# Minibinder variants against acetaldehyde dehydrogenase

The target was acetaldehyde dehydrogenase, or possibly one domain of it, with this sequence: MNRDPARMNPPQASTFKMDTTPESGAGNVEPRTVEQVTATPAALELIDKLKTAHGDLMFHQSGGCCDGSAPMCFAAGEFVLGDADRLLGHIGGMPFYIGQAQYAYWKHTQLIIDVVPGRGGMFSLEGSTGFRFLTRSRLFDDAEWSILEQDGRV

The site consisted mostly of loops. One target loop carried Arg119, Met122 and Phe123 among several glycines, and another ran from Ser62 to Ala70. Target Met72, Phe74 and Phe79 offered further nonpolar surface.

The starting design was an 89-residue helical minibinder: SREVTLEELKEVYRLIKILIKEFNLPVYNLVDEDEITLDDYQDLENALDYIIRYYAGPKKVYDKLTDKQKELIKEAKEYKYEYFIKAKQ

The two are predicted to dock like this:
């Protein structure tokens, strides 16, 4: 483990939870949950490898304005979360954070974290694996958007 | 907007290497400069953003930096503005 004097203690992920509705519609309407971030099977496989090598992980989508950007992957607690960071969801059971400015840009889309051959970022754990994460996206449909609004997540 | 050249990206990469050394940053993938291509544009922006967030975001961290470290952070912010903000305008 490398020493880094600026490294923060593990983030308080519970204080940045997305407001998700539990399955509260039972008995009236079948509730549908909408995920704001998901991962492809290939990304889940890489995530499993990284978990085996490094323990629990965390992801942060920062920078970049366009499709084809990538989140960075860190060991849990090794990325500094600020007041402007928002928990968007989980991929492979690992928390996925996004900056509020990036969230404003992406909020109409479901993020779909994929993996392609290539070089990951130099500070990202997958950087030496021969694969890189890649953020793909699709627009939510009207029903999905309505659920997100009802849940207070948008 | 203007296209950032490969030589400009290599300048960014050279600054990032200096930052890694000066701040003793953990690096998982460090390639030779001649392997840098235009496809690295977003990853180099991300690397600068990571360093700036860690060392210039929290006041308590920034205030403890040496003068040399503060000058390097100033350079990082200038490179981010020139190559990743101004270039996109």
């Amino acid at each position: 483990m490398n020493r880094d004097p600026a490294r923060m203690n593990p983030p308080q992920a519970s204080t940045f939870k997305m407001d998700t509705t539990p399955e509260s519609g039972a008995g009236n309407v079948e509730p549908r949950t909408v995920e704001q971030v998901t991962a492809t099977p290939a990304a889940l496989e890489l995530i499993d490898k990284l978990k085996t090598a490094h323990g629990d992980l965390m992801f942060h989508q920062s920078g970049g304005c366009c499709d084809g950007s990538a989140p960075m992957c860190f060991a849990a607690g090794e990325f500094v979360l600020g007041d402007a960071d928002r928990l968007l969801g989980h991929i492979g059971g690992m928390p996925f954070y996004i900056g509020q400015a990036q969230y404003a840009y992406w909020k109409h889309t479901q993020l779909i974290i994929d993996v392609v051959p290539g070089r990951g970022g130099m500070f990202s754990l997958e950087g030496s694996t021969g694969f890189r994460f890649l953020t793909r996206s699709r627009l939510f449909d009207d029903a999905e958007w309505s659920i997100l609004e009802q849940d207070g997540r948008v | 907007s203007r296209e950032v050249t490969l030589e400009e990206l290599k300048e960014v990469y050279r600054l990032i290497k200096i930052l890694i050394k000066e701040f003793n940053l953990p690096v998982y993938n460090l390639v030779d400069e001649d392997e840098i291509t235009l496809d690295d544009y977003q990853d180099l922006e991300n690397a600068l953003d990571y360093i700036i967030r860690y060392y210039a975001g929290p006041k308590k961290v920034y205030d403890k930096l040496t003068d040399k470290q503060k000058e390097l952070i100033k350079e990082a912010k200038e490179y981010k503005y020139e190559y990743f903000i101004k270039a996109k305008q």

All structures and effects on binding described here came from computation, not experiment. Each variant was made from the parent sequence, meaning the best design up to that point. Below, residues belong to the binder unless marked as the target's.

1. V27F/I36Q/N46L changed loop residues Val27, which rested on target Phe123, and Ile36, which grazed target Arg119, along with Asn46 of helix 2, which lay against target Met72. The predicted call was far worse binding. No reliable pose emerged, so contacts could not explain the loss.

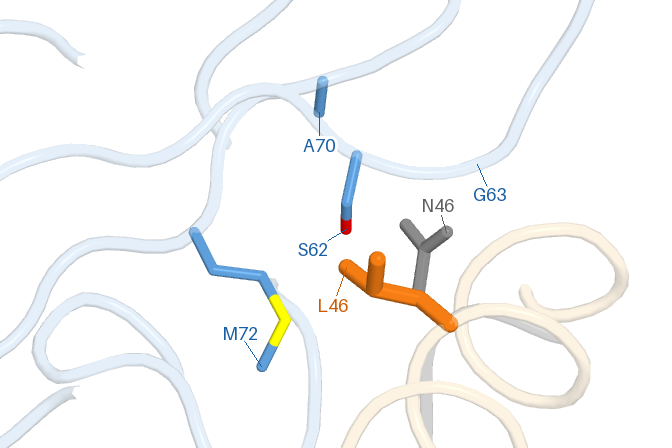
N46L laid onto the parent pose near target Ser62, Ala70 and Met72, with the old side chain gray, the new one orange and target residues blue. Throughout, dashed lines are the polar contacts of just the one model drawn; the discussion ignores those that don't recur across predictions.

2. D40Q/I51M altered helix 2, where Asp40 formed a salt bridge with target Arg119 and Ile51 contacted target Phe123. These mutations sharply lowered predicted affinity, and the binder could not be placed with confidence. Glutamine lacks the charge for a salt bridge, and flexible methionine may have supported the ring less well.

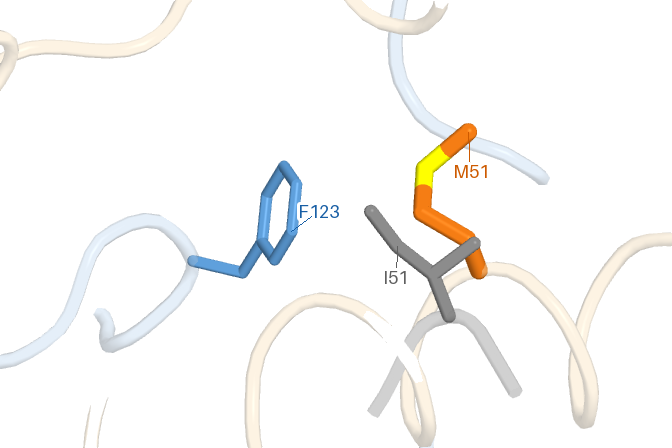
I51M beside target Phe123.

3. N29I/E45G replaced loop residue Asn29, which touched target Arg119 and hydrogen-bonded to the backbone of target Gly120 and Gly127, and Glu45 of helix 2, which brushed target Gly64. The affinity prediction was a steep decline from the parent sequence, with no dependable pose. Isoleucine cannot form side-chain hydrogen bonds, and glycine may have loosened the helix.

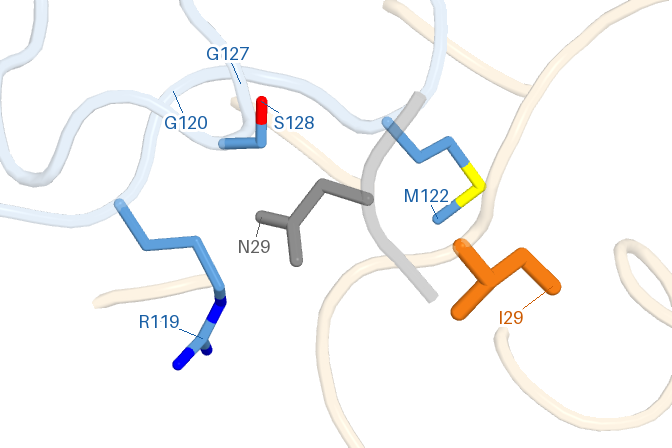
N29I laid onto the parent pose near target Arg119, Gly120 and Gly127.

4. I36K/Y50R changed Ile36, at the edge of target Arg119, and Tyr50 of helix 2, which sat among target Met72, Phe74, Phe79 and Phe123. Computed affinity turned out lower. The pose was uncertain, but a charge would plausibly be unwelcome in that nonpolar patch.

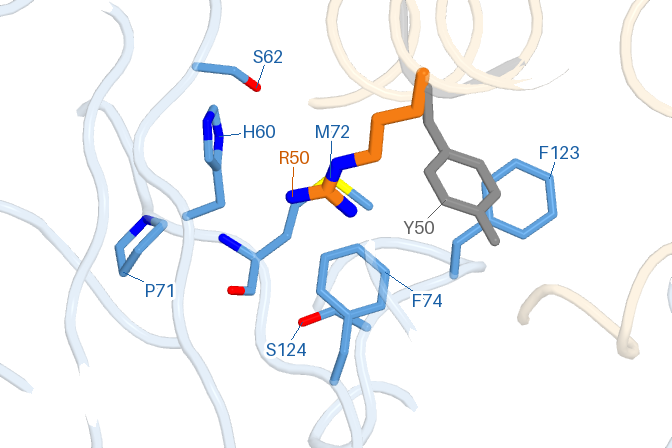
Y50R laid onto the parent pose near target Met72, Phe74 and Phe123.

5. L25R/V27L/N46T changed loop residues Leu25 and Val27, both against target Phe123, and Asn46, against target Met72. This variant's modelled binding was weaker than that of the parent sequence. No trustworthy pose was available, though a disturbed hydrophobic cover over target Phe123 was one possible cause.

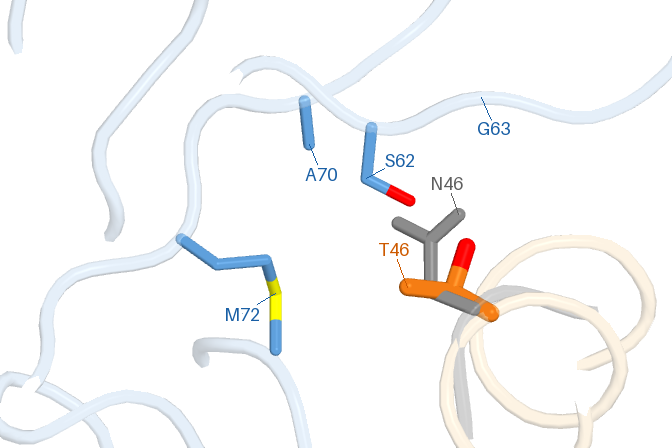
N46T near target Ser62, Ala70 and Met72.

6. V31P/D43S/A47S changed loop residue Val31, which leaned on target Arg119, and two helix 2 residues: Asp43, salt-bridged to target Arg132, and Ala47, against target Met122 and Phe123. The predicted call was better binding, and this became the parent sequence. Pro31 kept the old contact, Ser43 gave up the bridge, and Ser47 hydrogen-bonded to the backbone of target Met122. Glu35 gained a backbone hydrogen bond to target Arg119, while Tyr50 left target Met72. The new bonds may have outweighed the losses.

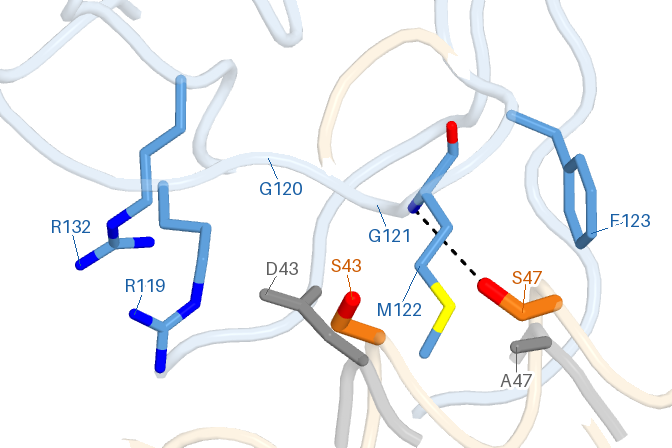
A47S and D43S near target Gly120, Met122, Phe123 and Arg132.

7. E35D/R53N/Y54K changed loop residue Glu35, whose backbone bonded to target Arg119, and two helix 2 residues. Arg53 lay on target Phe79 and paired with target Asp85, and Tyr54 touched target Val80. The mutations raised predicted affinity and were carried forward. The new residues made little or no target contact, although Ser43 gained a hydrogen bond to the backbone of target Gly120. The contacts did not readily explain the gain.

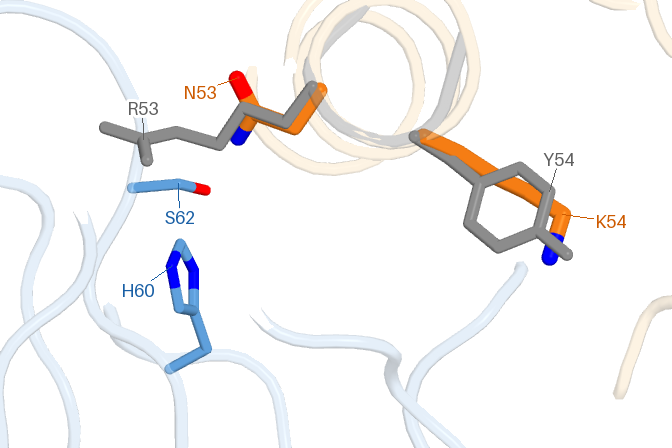
R53N and Y54K near target His60 and Ser62, with the old binder laid onto the new pose.

8. I51Q/I85M replaced Ile51, against target Phe123, and Ile85 of helix 4, which had no stable target contact. Predicted affinity showed a large decline from the parent sequence, and the pose was unresolved. As in variant 2, losing isoleucine's fit against the ring may have been responsible.

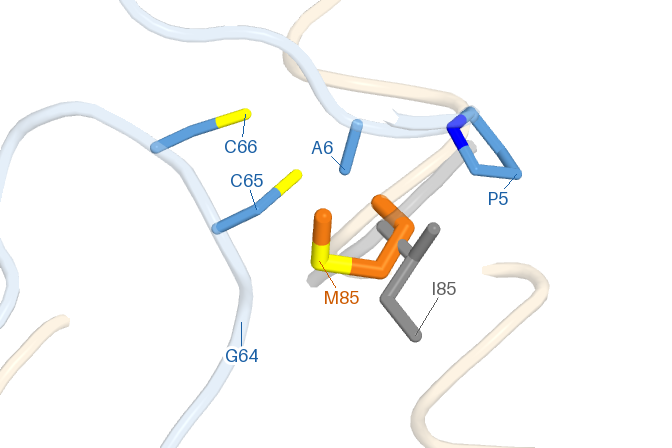
I85M laid onto the parent pose near target Gly64, Cys65 and Cys66.

9. Y13L/I85L changed Tyr13 of helix 1, which rested on target Met122, and Ile85, still without a steady partner. Predicted affinity came out lower. Leu13 hardly reached target Met122, and Asn29 and Leu30 lost their contacts with it. Glu45 also lost a hydrogen bond to target Gly64. Leucine was probably too short to stand in for the aromatic ring.

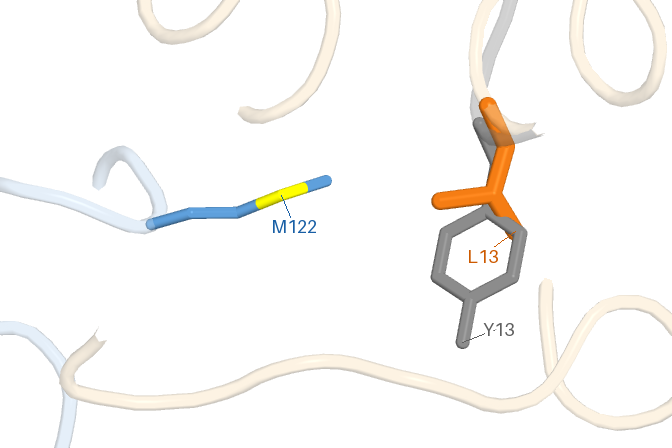
Y13L beside target Met122.

10. S43D/Y50F/K88R changed Ser43, bonded to the backbone of target Gly120, Tyr50, in the patch around target Phe74, and Lys88 of helix 4, which had no lasting contact. Modelled binding was about on par with the parent sequence, which was retained. Asp43 regained the bridge to target Arg132, while Ser47 lost its hydrogen bond, so gains and losses may have cancelled. Phe50 kept the tyrosine's packing, suggesting that the ring mattered more than the hydroxyl.

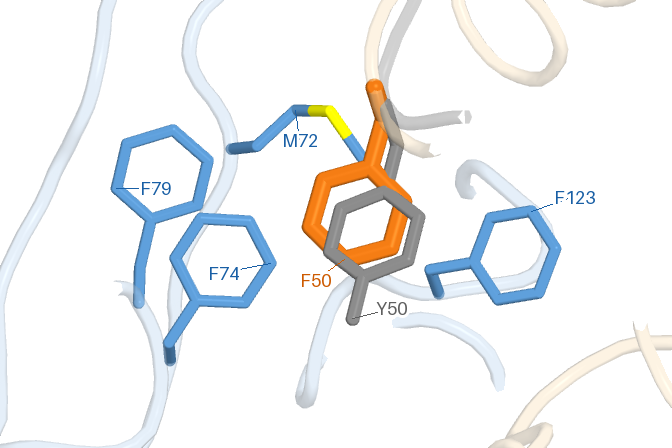
Y50F among target Met72, Phe74, Phe79 and Phe123.

11. N29E/I85E changed Asn29, which contacted target Arg119 and Gly127 and shared a backbone hydrogen bond with target Met122, and the unengaged Ile85. The predicted call was far worse binding. Glu29 only skimmed those residues, and Glu85 found no partner. Together with variant 3, this suggested that the target's glycine-rich loop suited a short, neutral amide.

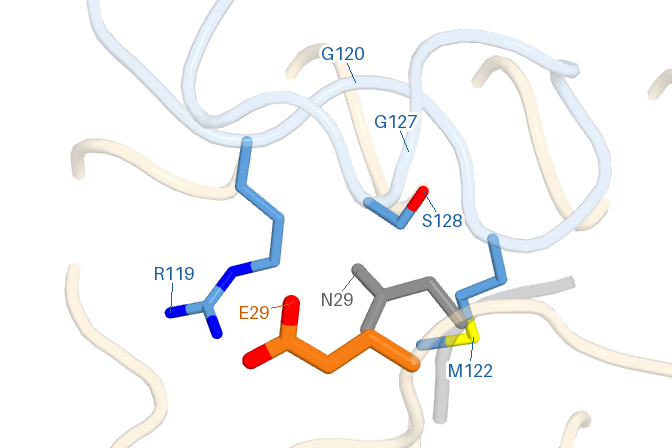
N29E near target Arg119, Met122 and Gly127.

12. P31W/Q42Y/Q89M changed Pro31, against target Arg119, Gln42 of helix 2, against target Gly68 and Ser69, and terminal Gln89, which had no steady contact. The mutations left predicted affinity essentially unchanged and were not kept. Trp31 additionally reached target Met122, and Tyr42 bonded to the backbone of target Asp67. Packing lost at Asn29 and Leu30 may have offset these additions.

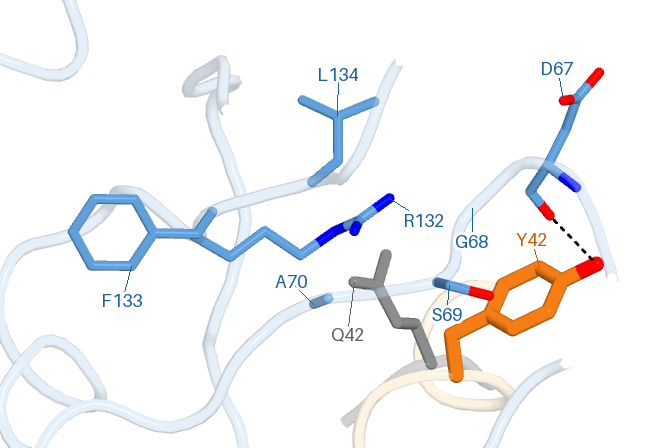
Q42Y near target Asp67, Gly68, Ser69 and Arg132.

13. P26A/S47F/I51L changed residues around target Phe123: loop residue Pro26 grazed it, while Ser47 and Ile51 pressed against it. Ser47 also bonded to the backbone of target Met122. The affinity prediction was a large decline from the parent sequence, without a reliable pose. Phenylalanine may have been too bulky for position 47, though the loss of Ile51 was another candidate.

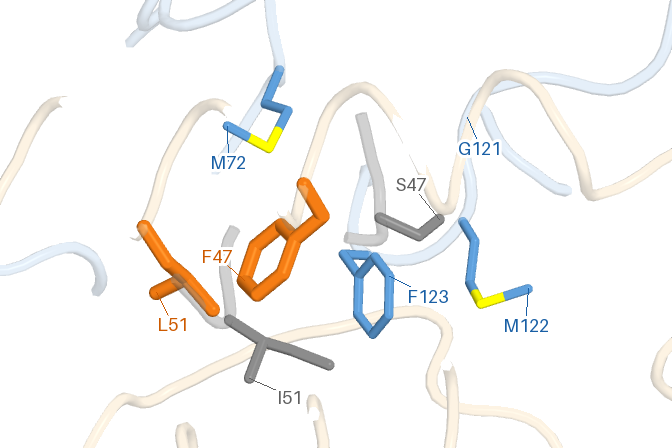
S47F and I51L near target Met72, Met122 and Phe123.

14. N46G/K88A changed Asn46, which touched target Met72 and bonded to the backbone of target Ala70, and the unengaged Lys88. Predicted affinity turned out much higher, and this became the parent sequence. Gly46 made only faint contact, but Ala88 settled on target Cys65, Tyr41 met target Gly68, and Gln42 bonded to the backbone of target Asp67. Tyr28 and Asn29 lost some contacts. The smaller side chains may have let helices 2 and 4 approach the target loop around Cys65, though neither mutation was tested alone.

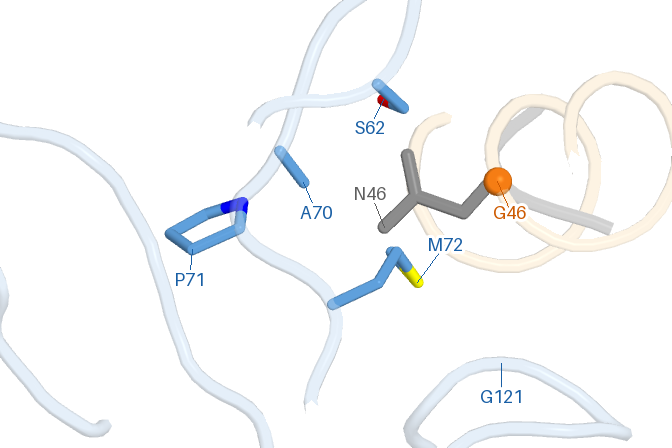
N46G near target Ser62, Ala70 and Met72.

15. D35E/S43D/K80Y changed Asp35, whose backbone bonded to target Arg119, Ser43, against target Gly120, and Lys80 of helix 4, which brushed target Gly63. Modelled binding was much weaker than that of the parent sequence. The binder took a different pose, with Glu35 and Asp43 disengaged and Tyr80 just reaching target Ala101. Glu35 and Asp43 had been tolerated earlier, so Tyr80 or the changed background may have been the cause.

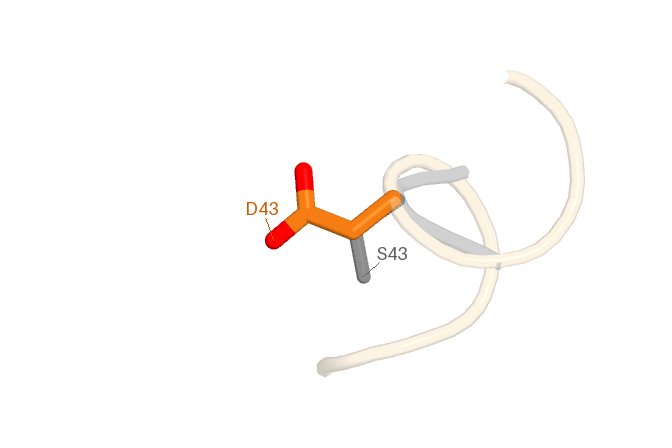
S43D with the old binder laid onto the new pose and no target residue close enough to draw.

16. G46N/S47G/N53R changed Gly46, lightly touching target Ser62 and Met72, Ser47, bonded to target Met122, and Asn53, now against target Phe79. The predicted call was far worse binding. In a shifted pose, Asn46 bonded to target Ser62 and Arg53 met target His60 and Asp85, but Gly47 scarcely reached target Met122 and Phe123, and Tyr13 lost its packing. The added polar contacts apparently could not compensate for a looser hydrophobic center.

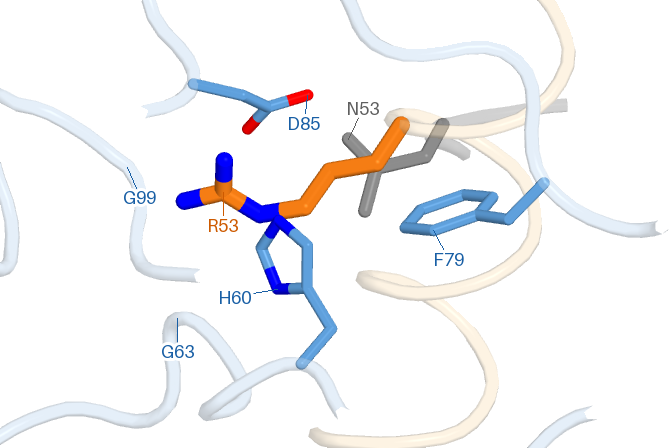
N53R near target His60, Phe79 and Asp85.

17. P31V/Y41R changed Pro31, against target Arg119, and Tyr41 of helix 2, against target Gly68. The mutations greatly lowered predicted affinity. Both new residues kept those partners, but Tyr13 and Leu30 came away from target Met122. Proline's rigidity or tyrosine's flat ring may have helped seat the binder, although the local contacts did not explain a loss this large.

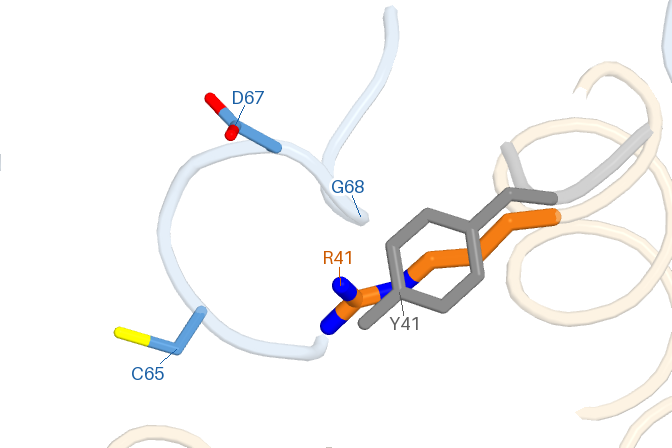
Y41R near target Cys65, Asp67 and Gly68.

The best design was variant 14, predicted to bind far better than the start. It carried V31P/E35D/D43S/N46G/A47S/R53N/Y54K/K88A: SREVTLEELKEVYRLIKILIKEFNLPVYNLPDEDDITLDDYQSLEGSLDYIINKYAGPKKVYDKLTDKQKELIKEAKEYKYEYFIKAAQ

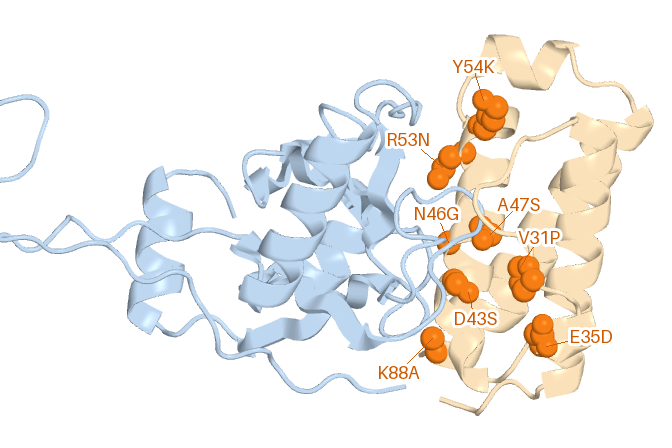
The final complex, with the target pale blue, the binder pale orange and side chains that differ from the start as orange spheres.

Overall, the predictions favored a hydrophobic enclosure for target Met122 and Phe123. Tyr13, Ile16, Val27 and Leu30 covered the methionine, while Ile20, Leu25, Val27, Tyr28, Ile51 and an aromatic ring at position 50 surrounded the phenylalanine. Around this center, they favored short polar residues bonding to the target backbone (Asn29 and Ser47), with Pro31 and acidic Asp40 beside target Arg119. Small residues at positions 46 and 88 were favored as a pair, with Tyr41, Gln42, Glu45, Asp49 and helix 4 engaging the target's Ser62–Ala70 loop.

Because mutations always came in groups, the cautions are inferences. The predictions argued against replacing Asn29 or Ile51, shortening Tyr13, putting either bulk or glycine at position 47, and bringing charge against target Phe123. Salt bridges to target Asp85 and Arg132 appeared dispensable.